Mutating a minibinder against a Thermotogota anti-sigma factor antagonist

The target is an anti-sigma factor antagonist from Thermotogota, or possibly one domain of it: MLKVNEENGWSIVHMQDELDMSNSNQFKEEVIRVLIENGKTHVALDFSSLEYIDSSGLGTVVSLHKRCKMNGGKLVIFGISQTLLKLFKLTSLDKALNLYEHKEAVFGSGKQ

The starting binder has 70 residues: SEEEEELLEELLEIFREIIKGFEDDELEAWEEILEELLEEAREEGDEEGAELYEAMKRQIREIKEERRSQ

Modelled complex:
């Protein structure tokens, strides 16, 4: 079950402590079905509680980025830990994705 | 330099191991991302970035070829 709240035109998804093979596909399908297919195409992933992500989780983030973009929206991430940020940098995802330190920076990203 | 080339090879090996876990549609999505990054690098004159993104795209194509031969 997604933990989502709506704020300033964004659907803010509060991540659990892990995104891996055990839950990443279900998470992807829920975001698509519950948010994107219902016109909620500006999605902010709250990584503040996320402690672990594997290749399956990274693939899910990449896929959701494309899905939001194809539907005229945008995927952003905020609250990423320094440990996970290093992993994103290894894959150049830090260059490809819209990463923000805090939620408030997301609201200044041009959605308004 | 030879040291920079070794680091690039190590990074690409790590990258390859990560994307081996991607589903086919996720590989396609990442390939599109890399194409956009490559175009931006070329427009900015970032030759090192362009070389990196081209190498990463090649890793993705190799995995897709391997999957088709299985």
């Amino acid at each position: 079950m997604l933990k989502v709240n709506e704020e300033n035109g964004w659907s803010i998804v509060h991540m659990q402590d892990e995104l891996d093979m055990s839950n990443s596909n279900q998470f992807k399908e829920e975001v698509i079905r519950v948010l994107i297919e219902n016109g909620k195409t500006h999605v902010a992933l709250d990584f503040s509680s996320l402690e672990y992500i594997d290749s399956s989780g990274l693939g899910t983030v990449v896929s959701l980025h494309k899905r939001c973009k194809m539907n005229g929206g945008k995927l952003v991430i905020f609250g990423i830990s320094q440990t996970l940020l290093k992993l994103f940098k290894l894959t150049s995802l830090d260059k490809a994705l819209n990463l923000y330190e805090h939620k408030e920076a997301v609201f200044g990203s041009g959605k308004q | 330099s030879e040291e920079e080339e070794e680091l690039l090879e190590e990074l690409l090996e790590i990258f390859r191991e990560i994307i081996k876990g991607f589903e086919d549609d996720e590989l396609e999505a990442w390939e599109e991302i890399l194409e956009e990054l490559l175009e931006e690098a070329r427009e900015e004159g970032d030759e090192e970035g362009a070389e990196l993104y081209e190498a990463m795209k090649r890793q993705i194509r190799e995995i897709k070829e391997e999957r088709r031969s299985q």

The site is mostly helical. The target offers nonpolar surface at Leu58, Gly59, Val62, Thr91 and Leu93, met by binder Phe15, Ile18, Phe22 and Trp30. Target Lys28, Lys66 and Lys69 pair with acidic side chains on the binder's second helix.

All structures and outcomes here are computed, not measured. Each trial mutates the incumbent, the best binder so far, and is compared with it.

Trial 1 puts glutamine in place of Glu26 and alanine in place of Glu32, both in helix 2. Predicted affinity decreases sharply. The glutamates form salt bridges with target Lys28 and Lys66, and without them no reliable bound structure emerges. Lost charge pairing is a plausible cause, though neither mutation is tested alone.

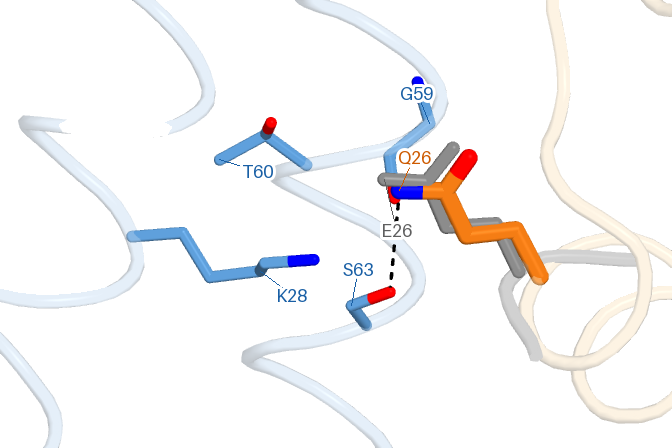
Glutamine in place of Glu26 near target Lys28 and Gly59, with the old side chain gray, the new one orange and target residues blue. Only one of the repeated predictions is pictured each time, with dashes for its possible hydrogen bonds; only those that persist from model to model count as bonds in the text.

Trial 2, with valine in place of Leu11 in helix 1 and asparagine in place of Asp25 in helix 2, ranks lower. Position 11 only grazes target Leu90 either way. Neutral Asn25 gives up a salt bridge to target Lys28 and merely brushes target Ser63, while binder Phe22 and Ala29 lose contact with target Val62. Any of these losses could contribute.

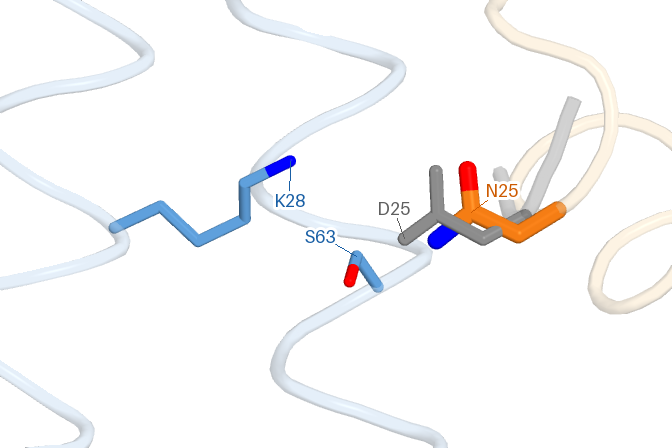
Asparagine in place of Asp25, with target Lys28 and Ser63.

Trial 3 tries leucine in place of Phe22, in the loop after helix 1, and phenylalanine in place of Leu37, in helix 2. Predicted binding is greatly reduced. In the incumbent, Phe22 covers target Leu58, Gly59 and Val62, and Leu37 meets target Lys95 and Ala96. The mutant cannot be placed with confidence, perhaps because one spot is underfilled or the other crowded.

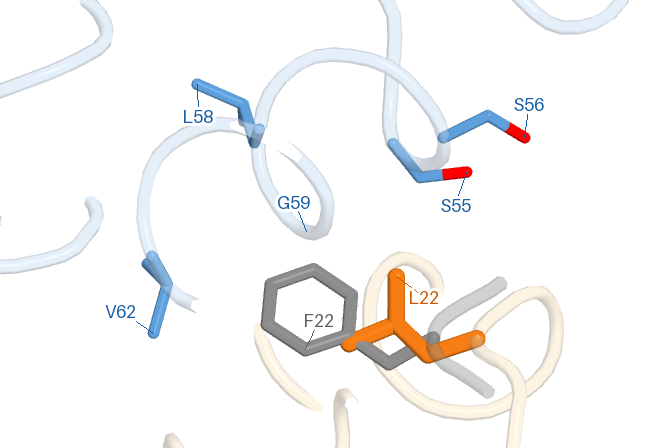
Leucine in place of Phe22, with target Leu58, Gly59 and Val62.

In trial 4, phenylalanine in place of Gly21 and glutamate in place of Asp25 are predicted to destabilize the complex. The new ring, at the end of helix 1, rests on target Ser55. Glu25 keeps its charge but, being longer, pairs with target Arg67 instead of Lys28, and binder Phe22 leaves target Val62. The extra bulk may shift the loop.

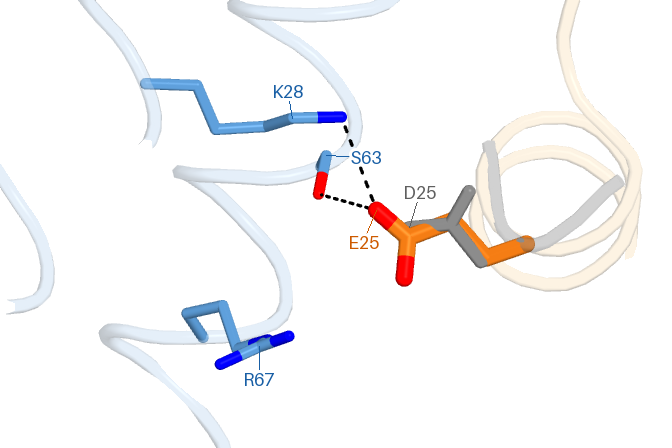
Glutamate in place of Asp25, with target Lys28, Ser63 and Arg67.

Trial 5 has phenylalanine in place of Glu32 and, in helix 3, glutamine in place of Tyr53. It scores below the incumbent. Phe32 trades the salt bridge to target Lys66 for packing against target Lys66, Lys69 and Met70. Position 53 loses a faint contact with target Lys95, and binder Phe22 again parts from target Val62. Which change costs most is unclear.

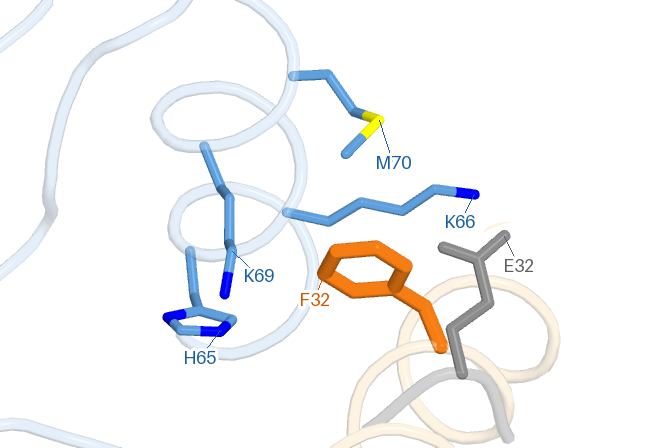
Phenylalanine in place of Glu32, with target Lys66, Lys69 and Met70.

Trial 6 introduces leucine in place of Ile18 in helix 1 and serine in place of Ile33 in helix 2, and ranks far lower. Ile18 normally sits against target Ser55 and Thr91, and Ile33 against target His65. The mutant has no dependable modelled arrangement, but reshaping one nonpolar side chain and making the other small and polar could loosen both helices' fit.

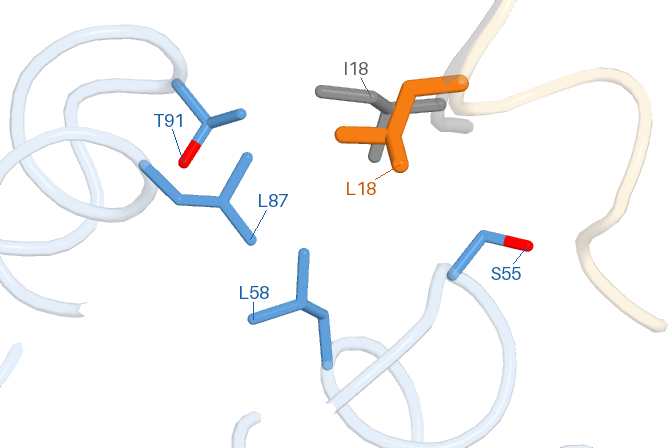
Leucine in place of Ile18, with target Ser55, Leu87 and Thr91.

With leucine in place of Phe15 in helix 1 and valine in place of Phe22, trial 7 sees predicted affinity decrease steeply. The rings that cover target Thr91 and the patch around target Gly59 are gone, and the binder's placement becomes uncertain. Both replacements are hydrophobic, which suggests that size or shape also matters.

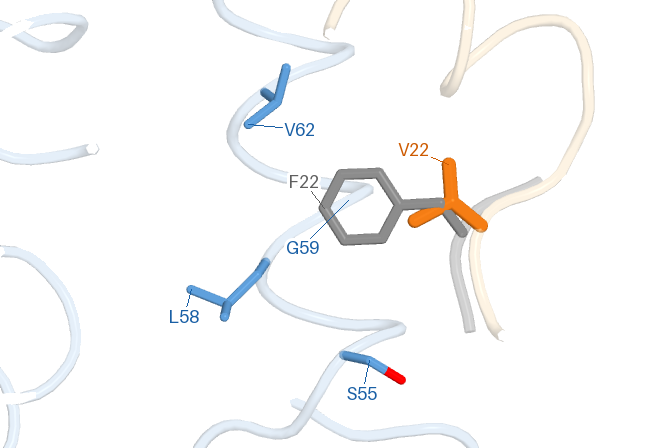
Valine in place of Phe22, with target Leu58, Gly59 and Val62.

Trial 8 puts valine in place of Ile18 and serine in place of Ala29 in helix 2. The pair is predicted to destabilize the complex severely. Valine shortens the side chain facing target Ser55 and Thr91, while serine adds a hydroxyl where alanine touches target Val62 and Lys66. No convincing complex results, so a cavity or a buried polar group is only a possible explanation.

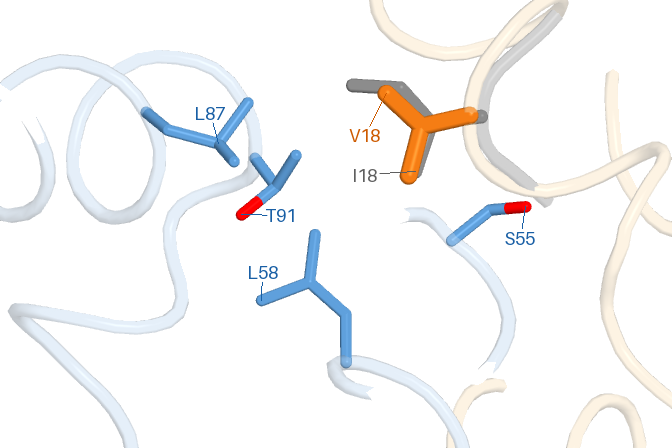
Valine in place of Ile18, with target Ser55, Leu58 and Thr91.

Trial 9 tests tryptophan in place of Glu32 and asparagine in place of Tyr53. Predicted binding is essentially unchanged, and the starting design stays the incumbent. Trp32 lies against target Lys66, Lys69 and Met70, as Phe32 does, and Asn53 makes no lasting contact. The salt bridge at position 32 thus seems replaceable, perhaps because the larger ring buries enough surface to compensate.

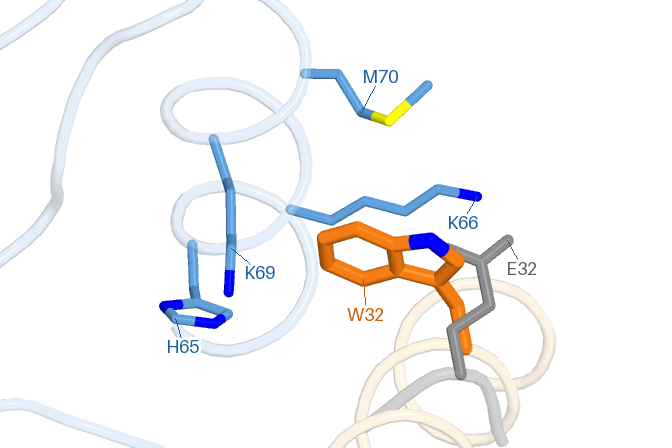
Tryptophan in place of Glu32, with target Lys66, Lys69 and Met70.

Trial 10, with proline in place of Asp25 and histidine in place of Tyr53, scores far below the incumbent. Its bound structure is unreliable. Tyr53 only skims target Ser92 and Lys95, so suspicion falls on proline, which removes the salt bridge to target Lys28 and constrains the backbone. Histidine cannot be excluded, however.

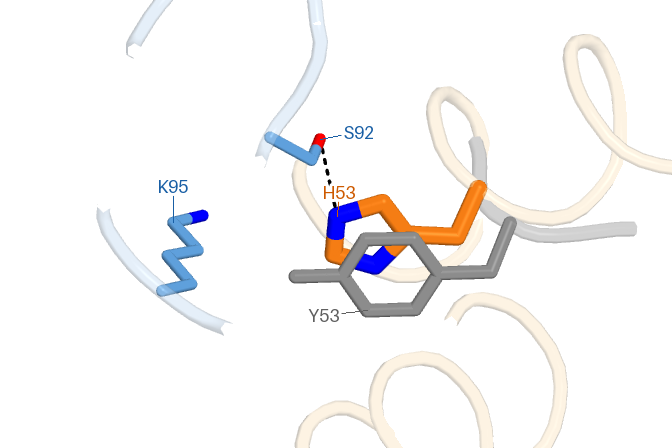
Histidine in place of Tyr53, with target Ser92 and Lys95.

Trial 11 brings glutamate in place of Ile14 in helix 1 and leucine in place of Glu26. Predicted binding is much reduced. One mutation puts a charge where isoleucine lightly touches target Leu90, and the other removes a salt bridge to target Lys28. Either mismatch could explain why no clear binding mode appears.

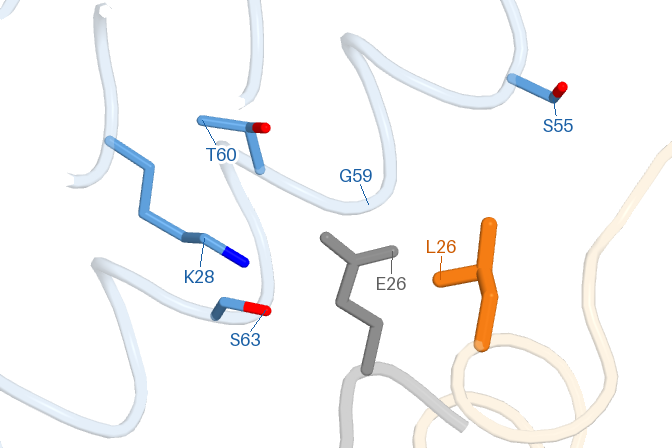
Leucine in place of Glu26, with target Lys28 and Gly59.

Trial 12 puts lysine in place of Glu23 in the loop and glutamine in place of Met56 in helix 3. Predicted affinity increases greatly, and this design becomes the incumbent. Glu23 has no steady partner, whereas Lys23 hydrogen bonds to target Asn25, despite the like charge of target Lys28 nearby. Gln56 replaces methionine's glancing contacts with a hydrogen bond to target Ser92. Binder Ala29 loses its packing with target Val62, as does binder Glu32 with target Lys66. The new hydrogen bonds plausibly outweigh these losses, but the credit cannot be divided.

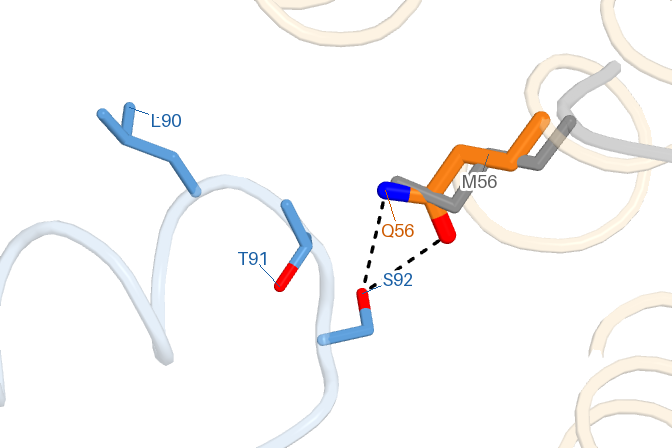
Glutamine in place of Met56, with target Leu90, Thr91 and Ser92.

Trial 13 adds phenylalanine in place of Trp30 and alanine in place of Glu43, both in helix 2. They are predicted to stabilize the complex and are carried forward. In the incumbent, Trp30 touches target Val62 and Thr91; Phe30 touches target Thr91 and Leu93. Binder Ile33 now reaches target Val62, and binder Glu32 again leans on target Lys66. The smaller ring may let the helix settle, though position 43, with no steady contact before or after, could act indirectly.

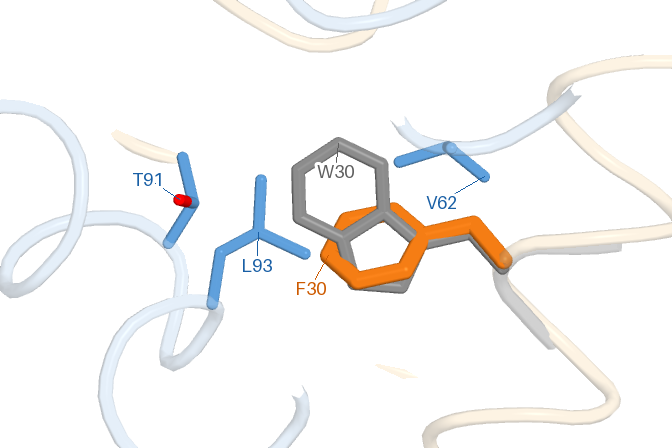
Phenylalanine in place of Trp30, with target Val62, Thr91 and Leu93.

In trial 14, threonine in place of Glu47 and asparagine in place of Gly49 leave predicted binding about the same, and neither is kept. Both lie in helix 3 and appear peripheral: position 47 has no steady contact, and Asn49 only just reaches target Lys95.

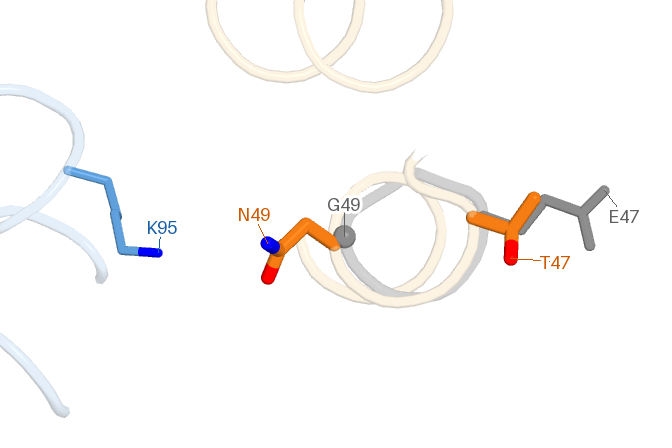
Asparagine in place of Gly49 and threonine in place of Glu47, with target Lys95.

Trial 15 has glutamine in place of Phe30 and leucine in place of Ile33. It ranks about level with the incumbent, which stays. Gln30 exchanges ring packing for a hydrogen bond to the backbone of target Thr91, and Leu33 adds target Ala96 to its contacts. Target Val62 loses binder Phe22 but regains binder Ala29, while binder Tyr53 settles against target Ser92. Gains and losses seem to cancel.

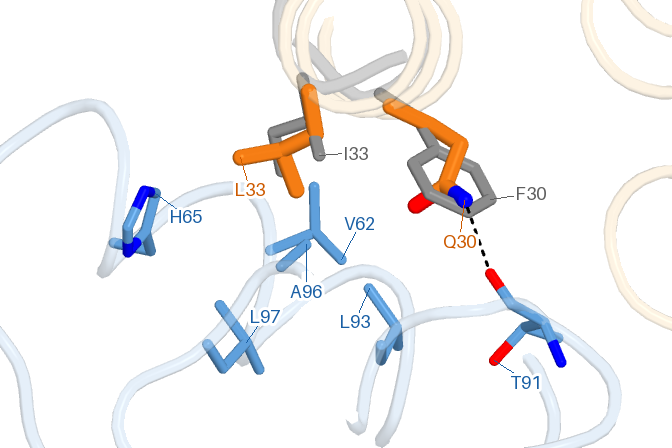
Leucine in place of Ile33 and glutamine in place of Phe30, with target Val62, His65, Thr91 and Ala96.

Trial 16 combines tyrosine in place of Phe22 with leucine in place of Glu26, and predicted affinity decreases drastically. Tyrosine adds a hydroxyl to a ring lying on largely nonpolar surface around target Leu58 and Val62, while leucine cannot pair with target Lys28. No trustworthy complex is modelled. Since Leu26 also features in trial 11, tyrosine need not be the cause.

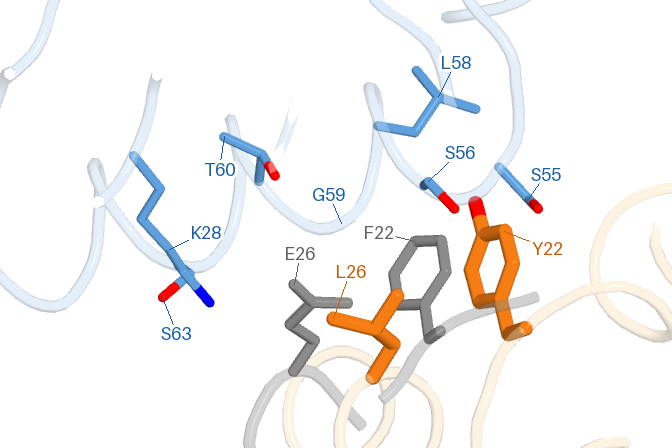
Leucine in place of Glu26 and tyrosine in place of Phe22, with target Lys28, Leu58 and Gly59.

Trial 17 puts aspartate in place of Glu17 in helix 1 and arginine in place of Glu36 in helix 2. Predicted binding is roughly unchanged, so the incumbent stands. Position 17 still grazes target Ser55. Arg36 turns a salt bridge with target Lys69 into a meeting of like charges, and binder Ile33 loses target Val62. A new hydrogen bond from the arginine to the backbone of target Ala96 may offset this.

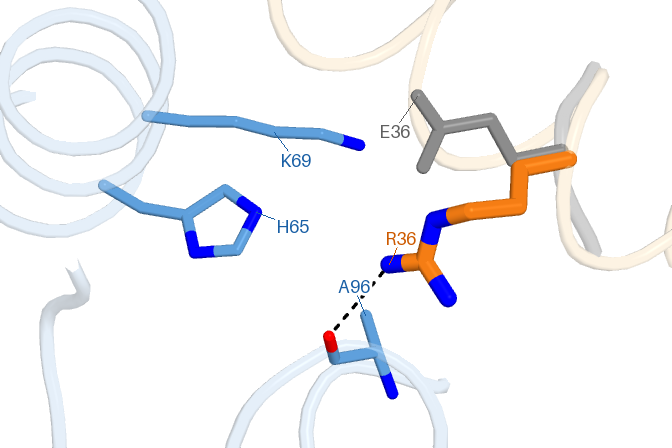
Arginine in place of Glu36, with target His65, Lys69 and Ala96.

The best design overall comes from trial 13 and carries Lys23, Phe30, Ala43 and Gln56. It ranks far higher than the start, with a confidently predicted interface.

Its sequence is: SEEEEELLEELLEIFREIIKGFKDDELEAFEEILEELLEEARAEGDEEGAELYEAQKRQIREIKEERRSQ

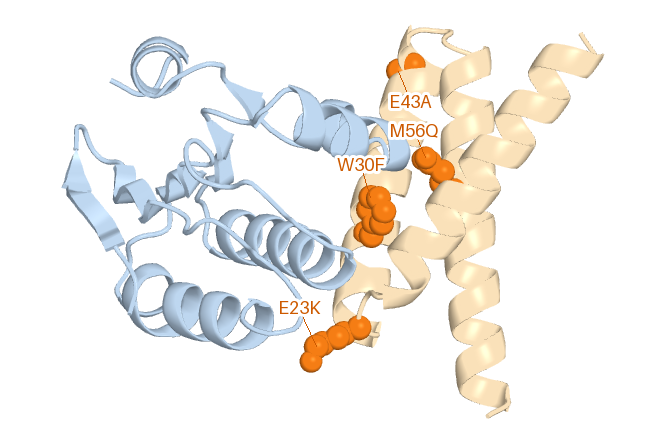
The whole final complex, with the target pale blue, the binder pale orange and side chains that differ from the start as orange spheres.

The predictions favor a binder with a closely fitted nonpolar center: Phe15 and Ile18 against target Thr91, Phe22 over target Leu58, Gly59 and Val62, and Ala29, Phe30, Ile33 and Leu37 along helix 2. Around it they favor Glu26 paired with target Lys28, and hydrogen bonding from Lys23 to target Asn25 and from Gln56 to target Ser92. Binder positions 30, 32 and 36 can accept different chemistry in some combinations that supply new contacts.

The predictions disfavor shrinking or reshaping binder residues 15, 18 and 22, putting serine at 29 or 33, and removing the charge at 26. They also disfavor replacing Asp25, although its salt bridge is not among the final contacts. Because every mutation is tested with a partner, each of these preferences for a single position remains an inference.